# Mutating a nanobody against a 4'-phosphopantetheinyl transferase superfamily protein

The target is a 4'-phosphopantetheinyl transferase superfamily protein from Lactobacillaceae.

Target sequence: MIIGIGTDIQEIKRIENILIKYDQLVIGEIYSREEWTSIFNSKTPYLKATILFSMKESVTKAMGTGFRGFKFSDIVVEFGDKINIKILPNNLYEYKHANFHCTFSYSESLVYTTVILERKHA

Starting nanobody (VHH), numbered sequentially along the chain: EVQLVESGGGLVQAGGSLRLSCAASGSTFNTLLNGWYRQAPGKQRVVVASIMSGGSTKYSNSVKGRFTISRDNAKNTVYLQMNSLKPEDTAVYYCWLLDRGLNDYWGQGTQVTVSS

The two are predicted to dock like this:
């Protein structure tokens, strides 16, 4: 059962400006250590950072009013065969039984992300 | 649009305390991060403390345990309680806000001077 949907559009230049302007204390509020390592090692770090940021925005929109007291870095986006979302701390019961279906697309200047939140209930 | 106005700076002896205030005008519903930077003479502006819209806080190592950031949502005001002040804390302190659209806003700064 679909219980939420979120979408976001983000300018790559805005993310680039933030990454140039601010140090790790601020950036660590936005990106996890694992995500930052991935950005730093990317051939296209500003694009990667924009996808990650926009994905977190779409996650918060899909979760609606259930998202409180979390840092943006507590929403961890992992790339693999599929895009996986982890919400820290891991003890939040309502998300333990949920699937995040995530996708993105981009142009030279913009990133688009979409997240569908689905409950696994049996 | 957001405008930020700082107050509470001044001259204080080492070991003393000050409380900085930053009042925000305009809509703060889209706040991602709110906080304080400082700039010592001849140095770059650096973060001191931040608070997320959800209430989570973070501090630079140099102020951890001595400074406390807090927010009064009803007044749209963020505070920095500065205890056990050291001469090294002497700087212009800037209120700062980053919204979820990644626009940043800065106050004009307030001078804090800690005499030895």
């Amino acid at each position: 059962m679909i219980i939420g949907i979120g979408t976001d559009i983000q300018e790559i230049k805005r993310i680039e400006n933030i990454l140039i302007k601010y140090d790790q204390l601020v950036i660590g509020e936005i990106y996890s250590r694992e995500e930052w390592t991935s950005i730093f090692n990317s051939k296209t770090p500003y694009l990667k950072a924009t996808i990650l940021f926009s994905m977190k925005e779409s996650v918060t929109k899909a979760m609606g009013t259930g998202f409180r007291g979390f840092k943006f870095s507590d929403i961890v986006v992992e790339f693999g065969d599929k895009i996986n979302i982890k919400i820290l701390p891991n003890n939040l019961y309502e998300y333990k039984h949920a699937n995040f279906h995530c996708t993105f697309s981009y142009s030279e200047s913009l990133v688009y992300t979409t997240v569908i939140l689905e409950r696994k209930h049996a | 649009e957001v405008q930020l106005v700082e107050s509470g700076g001044g001259l204080v002896q080492a070991g003393g305390s000050l409380r900085l205030s930053c009042a925000a005008s305009g809509s703060t519903f889209n706040t991602l991060l709110n906080g304080w930077y400082r700039q010592a003479p001849g140095k770059q502006r650096v973060v001191v403390a931040s608070i997320m819209s959800g209430g989570s806080t973070k501090y630079s190592n140099s102020v951890k345990g001595r400074f406390t950031i807090s927010r009064d949502n009803a007044k749209n005001t963020v505070y920095l309680q500065m205890n056990s002040l050291k001469p090294e804390d002497t700087a212009v302190y800037y209120c700062w806000l980053l919204d979820r659209g990644l626009n940043d806003y800065w106050g004009q700064g307030t001078q804090v001077t800690v005499s030895s």

All structures and binding effects described here are predicted by computer, not measured.

## Leu32Tyr + Asp104Glu

Q: What happens with Leu32Tyr in CDR1 and Asp104Glu in CDR3?

A: Predicted binding is reduced, so the starting design remains the incumbent. Its Leu32 rests against target Ile30, Phe53 and Phe72, while its Asp104 forms a salt bridge with target Lys21 and a hydrogen bond with Tyr22. Both replacements are larger and may fit less easily, but the variant cannot be placed reliably enough to tell.

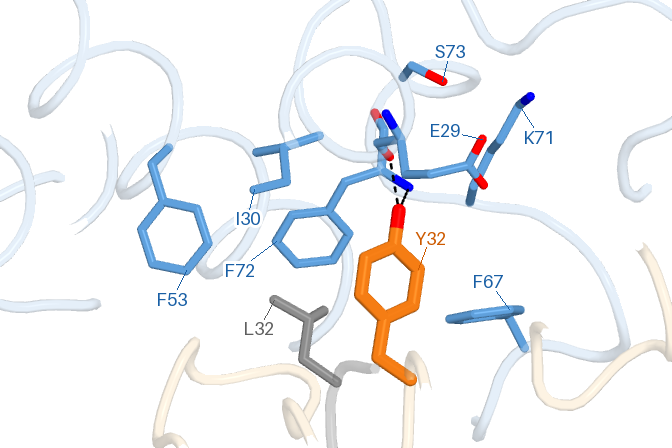
Leu32Tyr is shown with target residues including Ile30, Phe53 and Phe72, with the old side chain gray, the new one orange and the target's residues blue. Here and below, any dashes link polar atoms that lie close in one sampled model; the text counts only contacts that most of the models share.

## Asn34Met + Asp104Glu

Q: How does Asp104Glu fare alongside Asn34Met in CDR1?

A: The variant scores below the incumbent. Binder Asn34 has no lasting contact with the target, and glutamate keeps the negative charge that pairs with target Lys21. With the new pose uncertain, the contacts do not explain the drop.

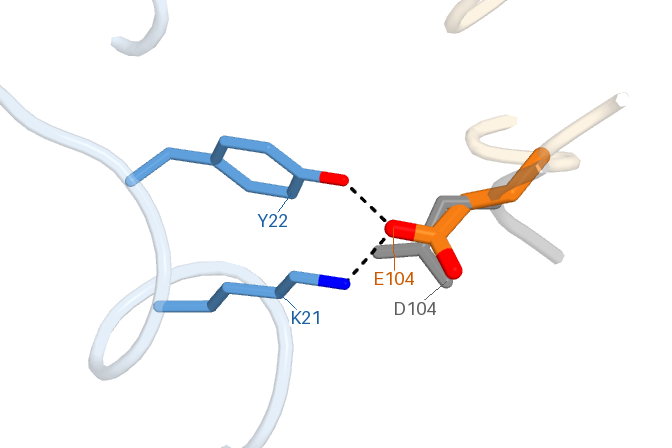
Asp104Glu appears beside target Lys21 and Tyr22.

## Leu32Ile + Ser56Asp

Q: What about Leu32Ile with Ser56Asp in CDR2?

A: Predicted affinity is lower. Isoleucine changes the branching of a side chain that meets target Ile30, Phe53 and Phe72. Binder Ser56 lies against target Lys71, so aspartate could in principle form a charge pair, but no dependable pose supports one.

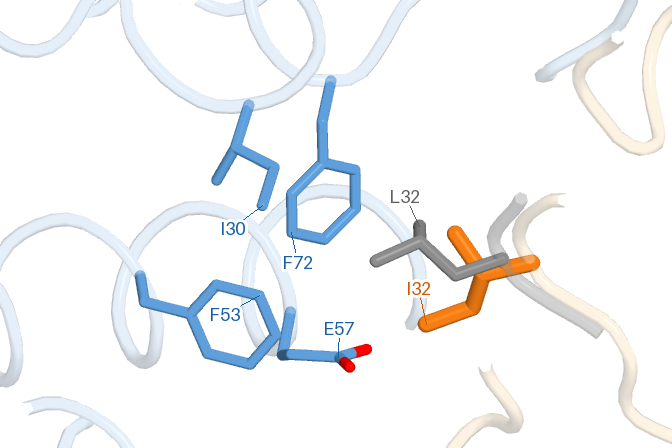
Leu32Ile is laid onto the earlier design's pose, with target Ile30, Phe53, Glu57 and Phe72.

## Leu33Asn + Met52Ile + Lys58His

Q: What do Leu33Asn in CDR1 and Met52Ile + Lys58His in CDR2 do together?

A: The modelled interaction gets much weaker. In the incumbent, Leu33 touches target Glu29, Met52 meets target Lys71 and Phe72, and Lys58 lies along target Leu25 and Glu29. The new arrangement is unresolved, though shorter reach in CDR2 and less positive charge near Glu29 could both contribute.

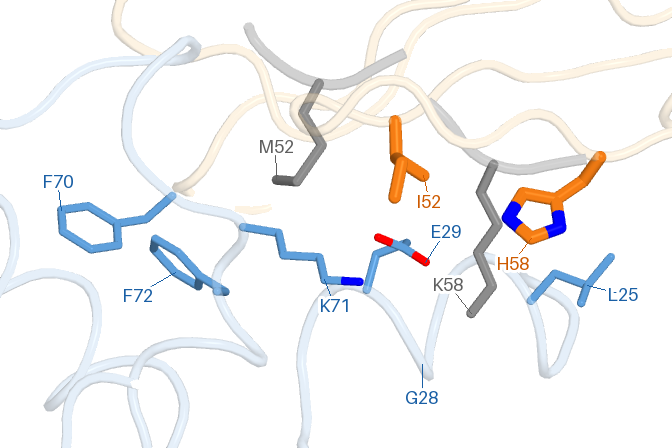
Met52Ile + Lys58His is shown near target Leu25, Glu29, Lys71 and Phe72.

## Leu33Lys + Leu98Val

Q: How does the design respond to Leu33Lys with Leu98Val in CDR3?

A: It scores far below the incumbent. Lysine at binder position 33 might seem a natural partner for target Glu29, and binder Leu98 only grazes target Ile18. The variant finds no convincing placement, however, and the old contacts offer little explanation for so large a loss.

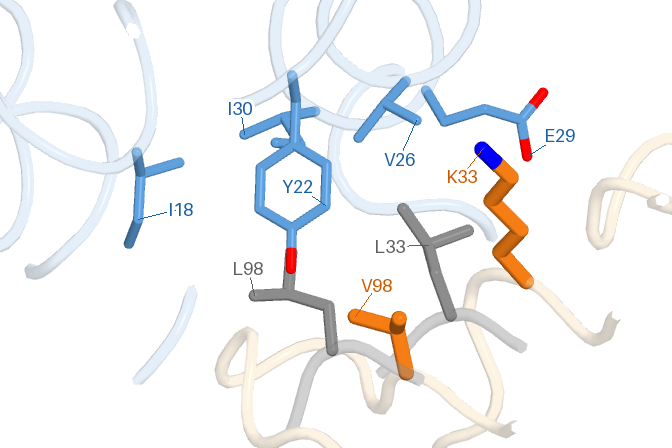
Leu33Lys + Leu98Val is drawn with target Ile18, Tyr22, Val26, Glu29 and Ile30.

## Met52Thr + Gly54Ser + Gly101Ser

Q: What follows from Met52Thr + Gly54Ser in CDR2 and Gly101Ser in CDR3?

A: Predicted binding is improved, and all three mutations enter the incumbent. The nanobody shifts on the target. Where its Met52 lay against target Lys71 and Phe72, Thr52 just brushes target Glu29. Binder Ser54 has no stable partner, while Ser101 keeps glycine's backbone hydrogen bond to target Arg14.

Elsewhere, binder Tyr37 and Trp96 gain contact with target Leu25, and binder Leu102 adds a backbone hydrogen bond to Arg14. In exchange, binder Leu32 leaves target Phe53 and Phe72, and binder Ser56 leaves Lys71. The gain may come from this reseating as a whole, and no single mutation can take the credit.

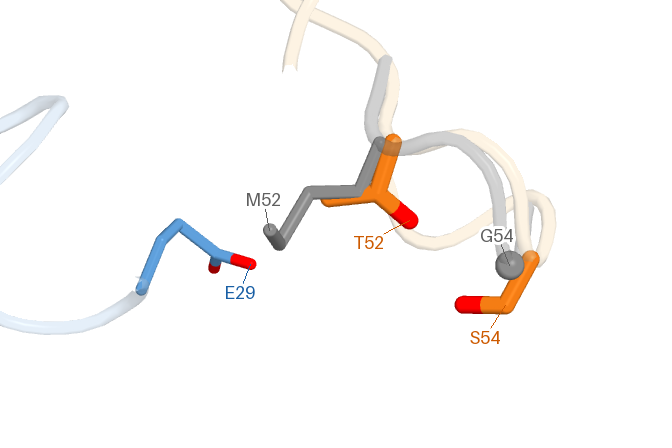
Met52Thr + Gly54Ser is shown with target Glu29, with the old binder laid onto the new pose.

## Thr52Met + Asp104Glu

Q: What if Thr52Met restores methionine, together with Asp104Glu?

A: This pair lowers predicted affinity. Binder Thr52 makes only a glancing contact with target Glu29, whereas binder Asp104 bonds to target Lys21 and Tyr22. Methionine may suit the shifted pose poorly, but the variant's geometry is uncertain and the two effects cannot be separated.

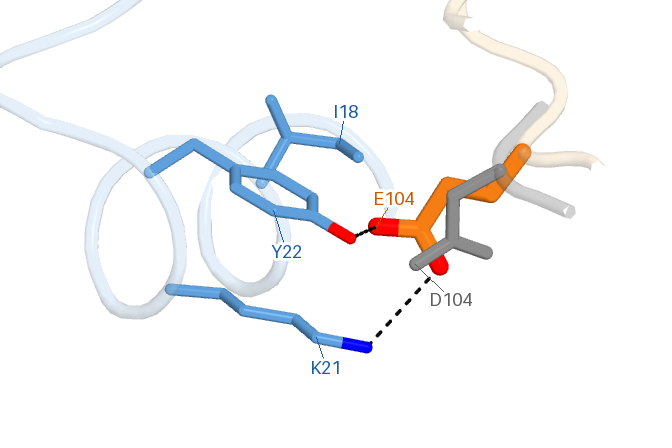
Asp104Glu is shown with target Ile18, Lys21 and Tyr22.

## Ser50Asp + Asp104Gln

Q: What is the effect of Ser50Asp in CDR2 with Asp104Gln?

A: Predicted binding is sharply reduced. Glutamine at binder position 104 can hydrogen bond but cannot keep the salt bridge to target Lys21. Aspartate also brings a charge to where binder Ser50 skims the hydrophobic target Leu25. Either could be costly, although no trustworthy pose confirms it.

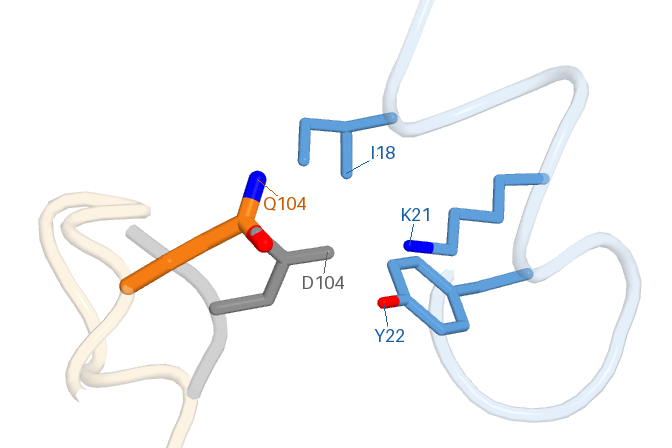
Asp104Gln appears with target Ile18, Lys21 and Tyr22.

## Leu33Phe + Ser101Arg + Leu102Ile

Q: How does Leu33Phe combine with Ser101Arg + Leu102Ile in CDR3?

A: The combination scores far below the incumbent, and its placement is unclear. Binder Leu33 sits against target Val26 and Glu29, and binder Leu102 fits among target Ile18, Ile30 and Phe53, so both swaps reshape existing packing. Arginine at binder position 101 may also be repelled by target Arg14, which bonds to the backbone there.

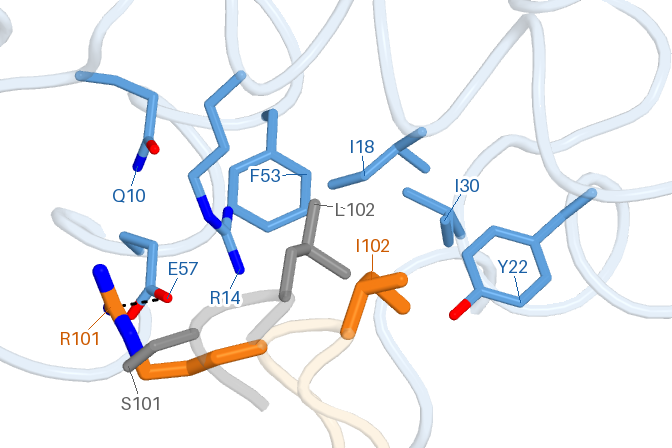
Ser101Arg + Leu102Ile is drawn near target Arg14, Ile18, Ile30, Phe53 and Glu57.

## Thr52Leu + Ser101Gly

Q: What comes of Thr52Leu paired with the reversion Ser101Gly?

A: Predicted affinity is much lower. Leucine replaces a small polar binder residue near target Glu29 with a larger, greasy one. Glycine can still make the backbone bond to target Arg14, as it does in the starting design, but may loosen CDR3. Without a settled pose, both explanations are tentative.

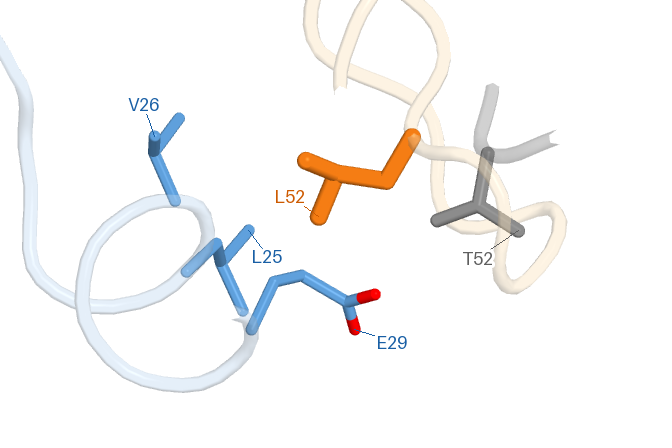
Thr52Leu appears beside target Leu25, Val26 and Glu29.

## Leu98Glu + Ser101Lys

Q: What happens when Leu98Glu + Ser101Lys adds opposite charges to CDR3?

A: The modelled interaction gets far weaker. The incumbent's Leu98 now leans on target Val26, a nonpolar surface that offers a carboxylate little to replace its surrounding water. Lysine at binder position 101 adds positive charge near target Arg14. Both are plausible penalties, though the new contacts are unknown.

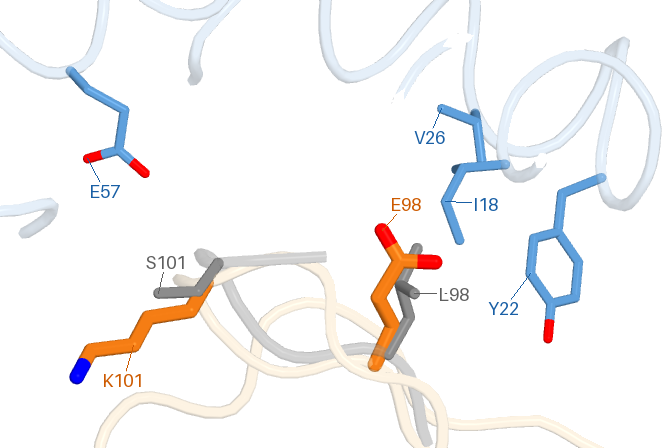
Leu98Glu + Ser101Lys is laid onto the earlier design's pose, with target Ile18, Tyr22, Val26 and Glu57.

## Leu32Ile + Leu33Gly

Q: How do the neighbouring CDR1 mutations Leu32Ile + Leu33Gly fare?

A: The variant scores above the incumbent and replaces it. In the shifted pose, binder Leu32 has no steady partner while Leu33 covers target Val26 and Glu29. The mutations reverse those roles: binder Ile32 settles against target Val26, Glu29 and Ile30, and Gly33 hardly reaches Val26. Removing one side chain may make room for its neighbour, though Leu32Ile's earlier loss came with both a different partner and a different incumbent pose.

Binder Ser50 gains a hydrogen bond to target Asp23, and binder Thr52 meets target Leu25. In the framework, Tyr37 trades packing against target Tyr22 and Leu25 for a hydrogen bond to the backbone of target Lys21, and Val47 also parts from Leu25.

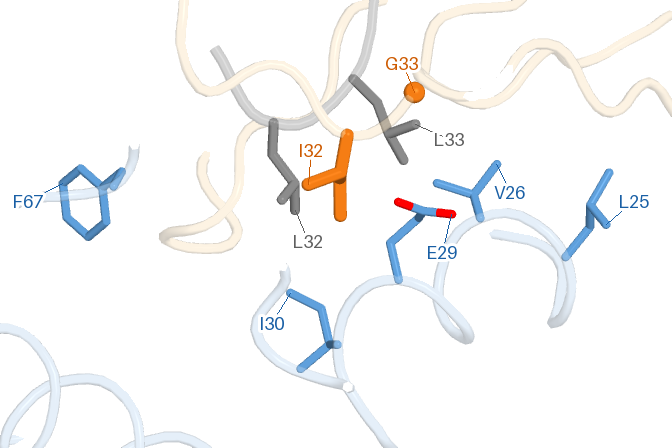
Leu32Ile + Leu33Gly is shown with target Leu25, Val26, Glu29, Ile30 and Phe67.

## Ser53Gly + Ser54Ala + Leu102Asn

Q: What about Ser53Gly + Ser54Ala in CDR2 with Leu102Asn?

A: Predicted binding is greatly reduced, and no clear pose emerges. Glycine removes the hydroxyl of binder Ser53, which hydrogen bonds to target Glu29, and alanine removes another nearby. Asparagine puts a polar amide where binder Leu102 nestles against target Ile18, Ile30 and Phe53, so both polar and hydrophobic contacts probably suffer.

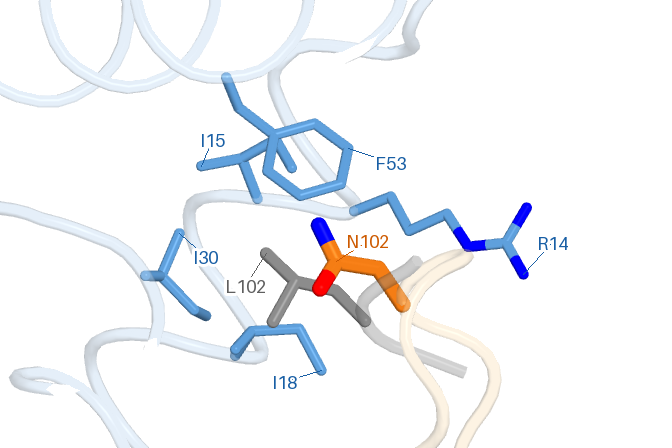
Leu102Asn is drawn with target Arg14, Ile15, Ile18, Ile30 and Phe53.

## Ile32Val + Asp104Trp

Q: What results when Ile32Val trims one side chain and Asp104Trp enlarges another?

A: The modelled interaction gets weaker. Binder Val32 still touches target Glu29 but loses isoleucine's packing against Val26 and Ile30. Binder Trp104 lies against target Tyr22, without aspartate's hydrogen bond to it, salt bridge to Lys21 or contact with Ile18. The hydrogen bonds from binder Tyr37 and Ser50 also disappear, as does binder Trp96's contact with Tyr22, suggesting a cost spread across the interface.

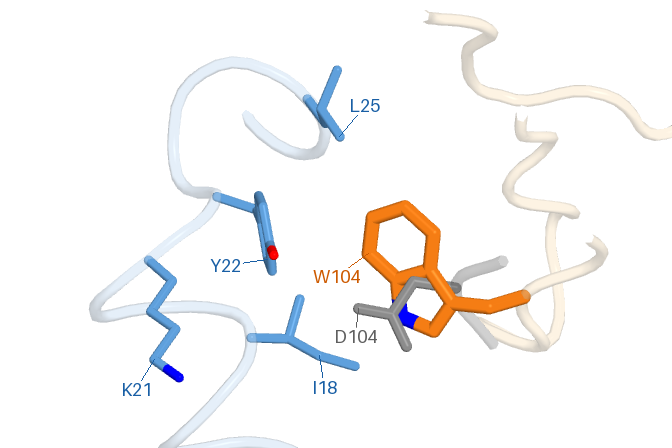
Asp104Trp appears with target Ile18, Lys21, Tyr22 and Leu25.

## Ser54Thr + Leu102Arg

Q: How does Ser54Thr + Leu102Arg compare with the incumbent?

A: Its predicted affinity is lower. Binder Thr54 grazes target Glu29 just as serine does. Binder Arg102 keeps the backbone hydrogen bond to target Arg14 but gives up leucine's packing against Ile18, Ile30 and Phe53, the likelier source of the loss. Binder Ile32, Ser101 and Asp104 also lose their respective contacts with target Val26, Glu57 and Ile18.

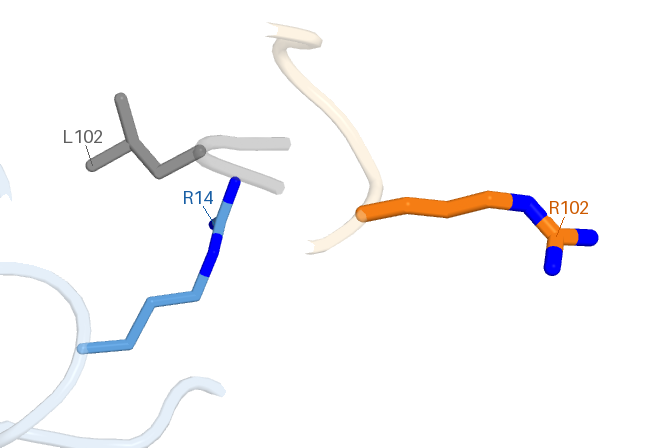
Leu102Arg is shown with target Arg14, with the old binder laid onto the new pose.

## Trp96Leu + Leu102Gln

Q: What does Trp96Leu + Leu102Gln do in CDR3?

A: This variant scores far below the incumbent. Leucine offers less surface than the ring of binder Trp96 that rests on target Tyr22, and glutamine brings polarity to the target's Ile18, Ile30 and Phe53 patch. Poorer hydrophobic packing is a reasonable guess, since the new pose is too uncertain to read.

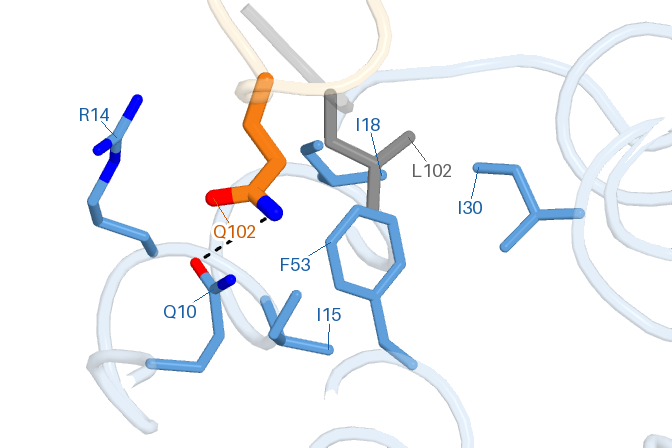
Leu102Gln is drawn near target Arg14, Ile18, Ile30 and Phe53.

## Ser56Gly + Asp104Glu

Q: What happens when Ser56Gly accompanies Asp104Glu?

A: Predicted affinity is higher, and both mutations are carried forward. Binder Glu104 preserves aspartate's salt bridge to target Lys21, hydrogen bond to Tyr22 and packing against Ile18 and Tyr22, and its longer chain also lies along Lys21. Binder Gly56 retains only a trace of serine's contact with target Leu25, and binder Trp106 loses its contacts with Lys21 and Tyr22.

Asp104Glu appears in three earlier losing variants, so glutamate is not simply superior. Its extra reach may suit the rearranged interface, or the accompanying mutations may account for the difference.

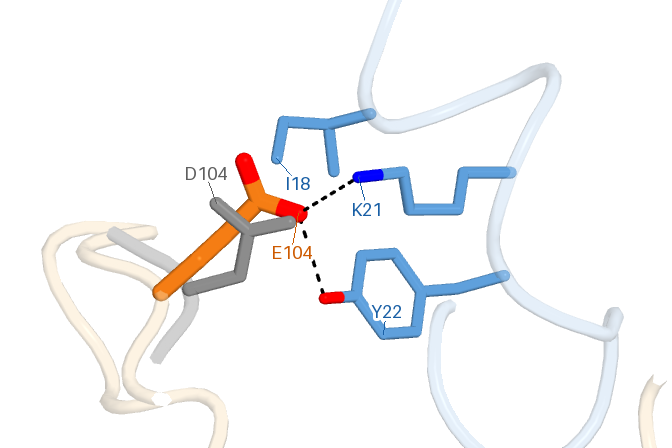
Asp104Glu is drawn beside target Ile18, Lys21 and Tyr22.

## Gly33Ser + Thr52Asp + Thr57Met

Q: How does the design take Gly33Ser in CDR1 with Thr52Asp + Thr57Met in CDR2?

A: The modelled interaction becomes much weaker. Binder Thr52 now fits against target Leu25, Val26 and Glu29, where aspartate would face nonpolar surface and a like charge. Binder Gly33 and Thr57 only skim Val26 and Leu25, respectively, and larger residues might crowd them. No reliable structure distinguishes these possibilities.

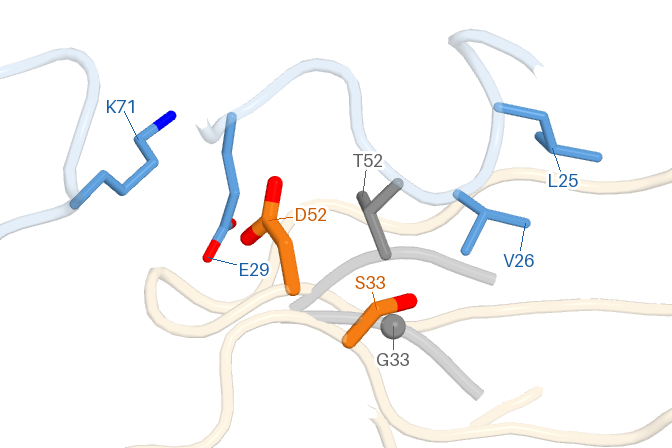
Gly33Ser + Thr52Asp appears with target Leu25, Val26, Glu29 and Lys71.

## Ser101Thr + Leu102Arg

Q: What is the effect of Ser101Thr + Leu102Arg?

A: Predicted binding is steeply reduced, and the incumbent stands. Binder Ser101 hydrogen bonds to target Glu57, and both mutated positions hold target Arg14 through their backbone. Arginine probably forfeits leucine's hydrophobic packing again, while threonine's added methyl might disturb those bonds. The variant's own contacts cannot be established.

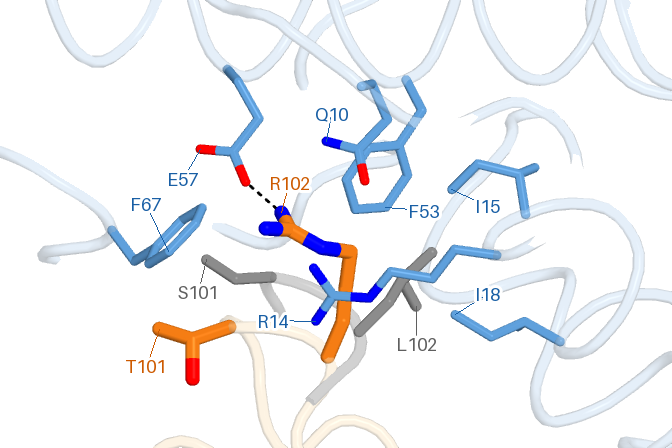
Ser101Thr + Leu102Arg is shown near target Arg14, Ile18, Phe53 and Glu57.

## The resulting design

The best design overall carries Leu32Ile + Leu33Gly + Met52Thr + Gly54Ser + Ser56Gly + Gly101Ser + Asp104Glu. It scores far above the starting nanobody, and its interface is predicted with confidence.

Final sequence: EVQLVESGGGLVQAGGSLRLSCAASGSTFNTIGNGWYRQAPGKQRVVVASITSSGGTKYSNSVKGRFTISRDNAKNTVYLQMNSLKPEDTAVYYCWLLDRSLNEYWGQGTQVTVSS

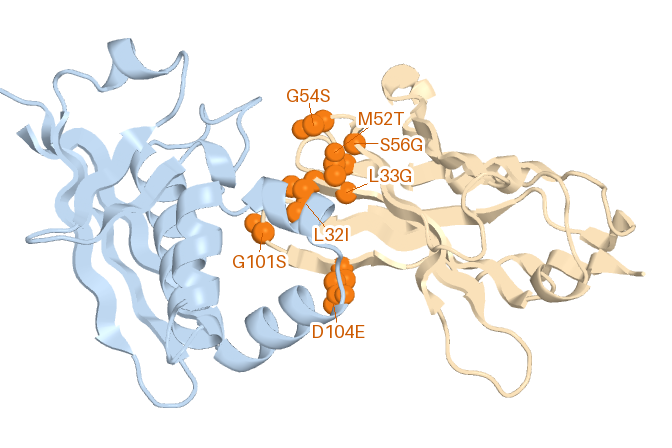
The whole final complex is shown with the target pale blue, the binder pale orange and the side chains that differ from the start as orange spheres.

## What this target wants from a binder

The predictions favor a CDR3 that combines hydrophobic packing with well-placed polar groups. Binder Leu102 covers target Ile18, Ile30 and Phe53, and every variant replacing it scores lower, even one with isoleucine. Binder Ser101 reaches target Glu57 with a small hydroxyl side chain, while the backbone at positions 101 and 102 holds target Arg14. An acidic residue at binder position 104 engages target Lys21 and Tyr22, with binder Trp96 and Leu98 also resting on that tyrosine. Binder Arg100, never varied, lies against target Phe67 and Phe72 and bonds to the backbone of Phe70.

In CDR1 and CDR2, the predictions favor compact residues along the target helix bearing Leu25, Val26, Glu29 and Ile30. Binder Ile32, with glycine beside it, and Thr52 supply the packing. Binder Ser53 and Ser54 hydrogen bond to target Glu29, and binder Ser50 and Lys58 meet target Asp23.

The changes to avoid in the binder appear to be polar or charged residues at position 102, positive charge at 101, loss of the acid at 104, and new acids at 50, 52 or 98. Because every variant combines mutations, these preferences are inferences, and they may change when the binder shifts on the target.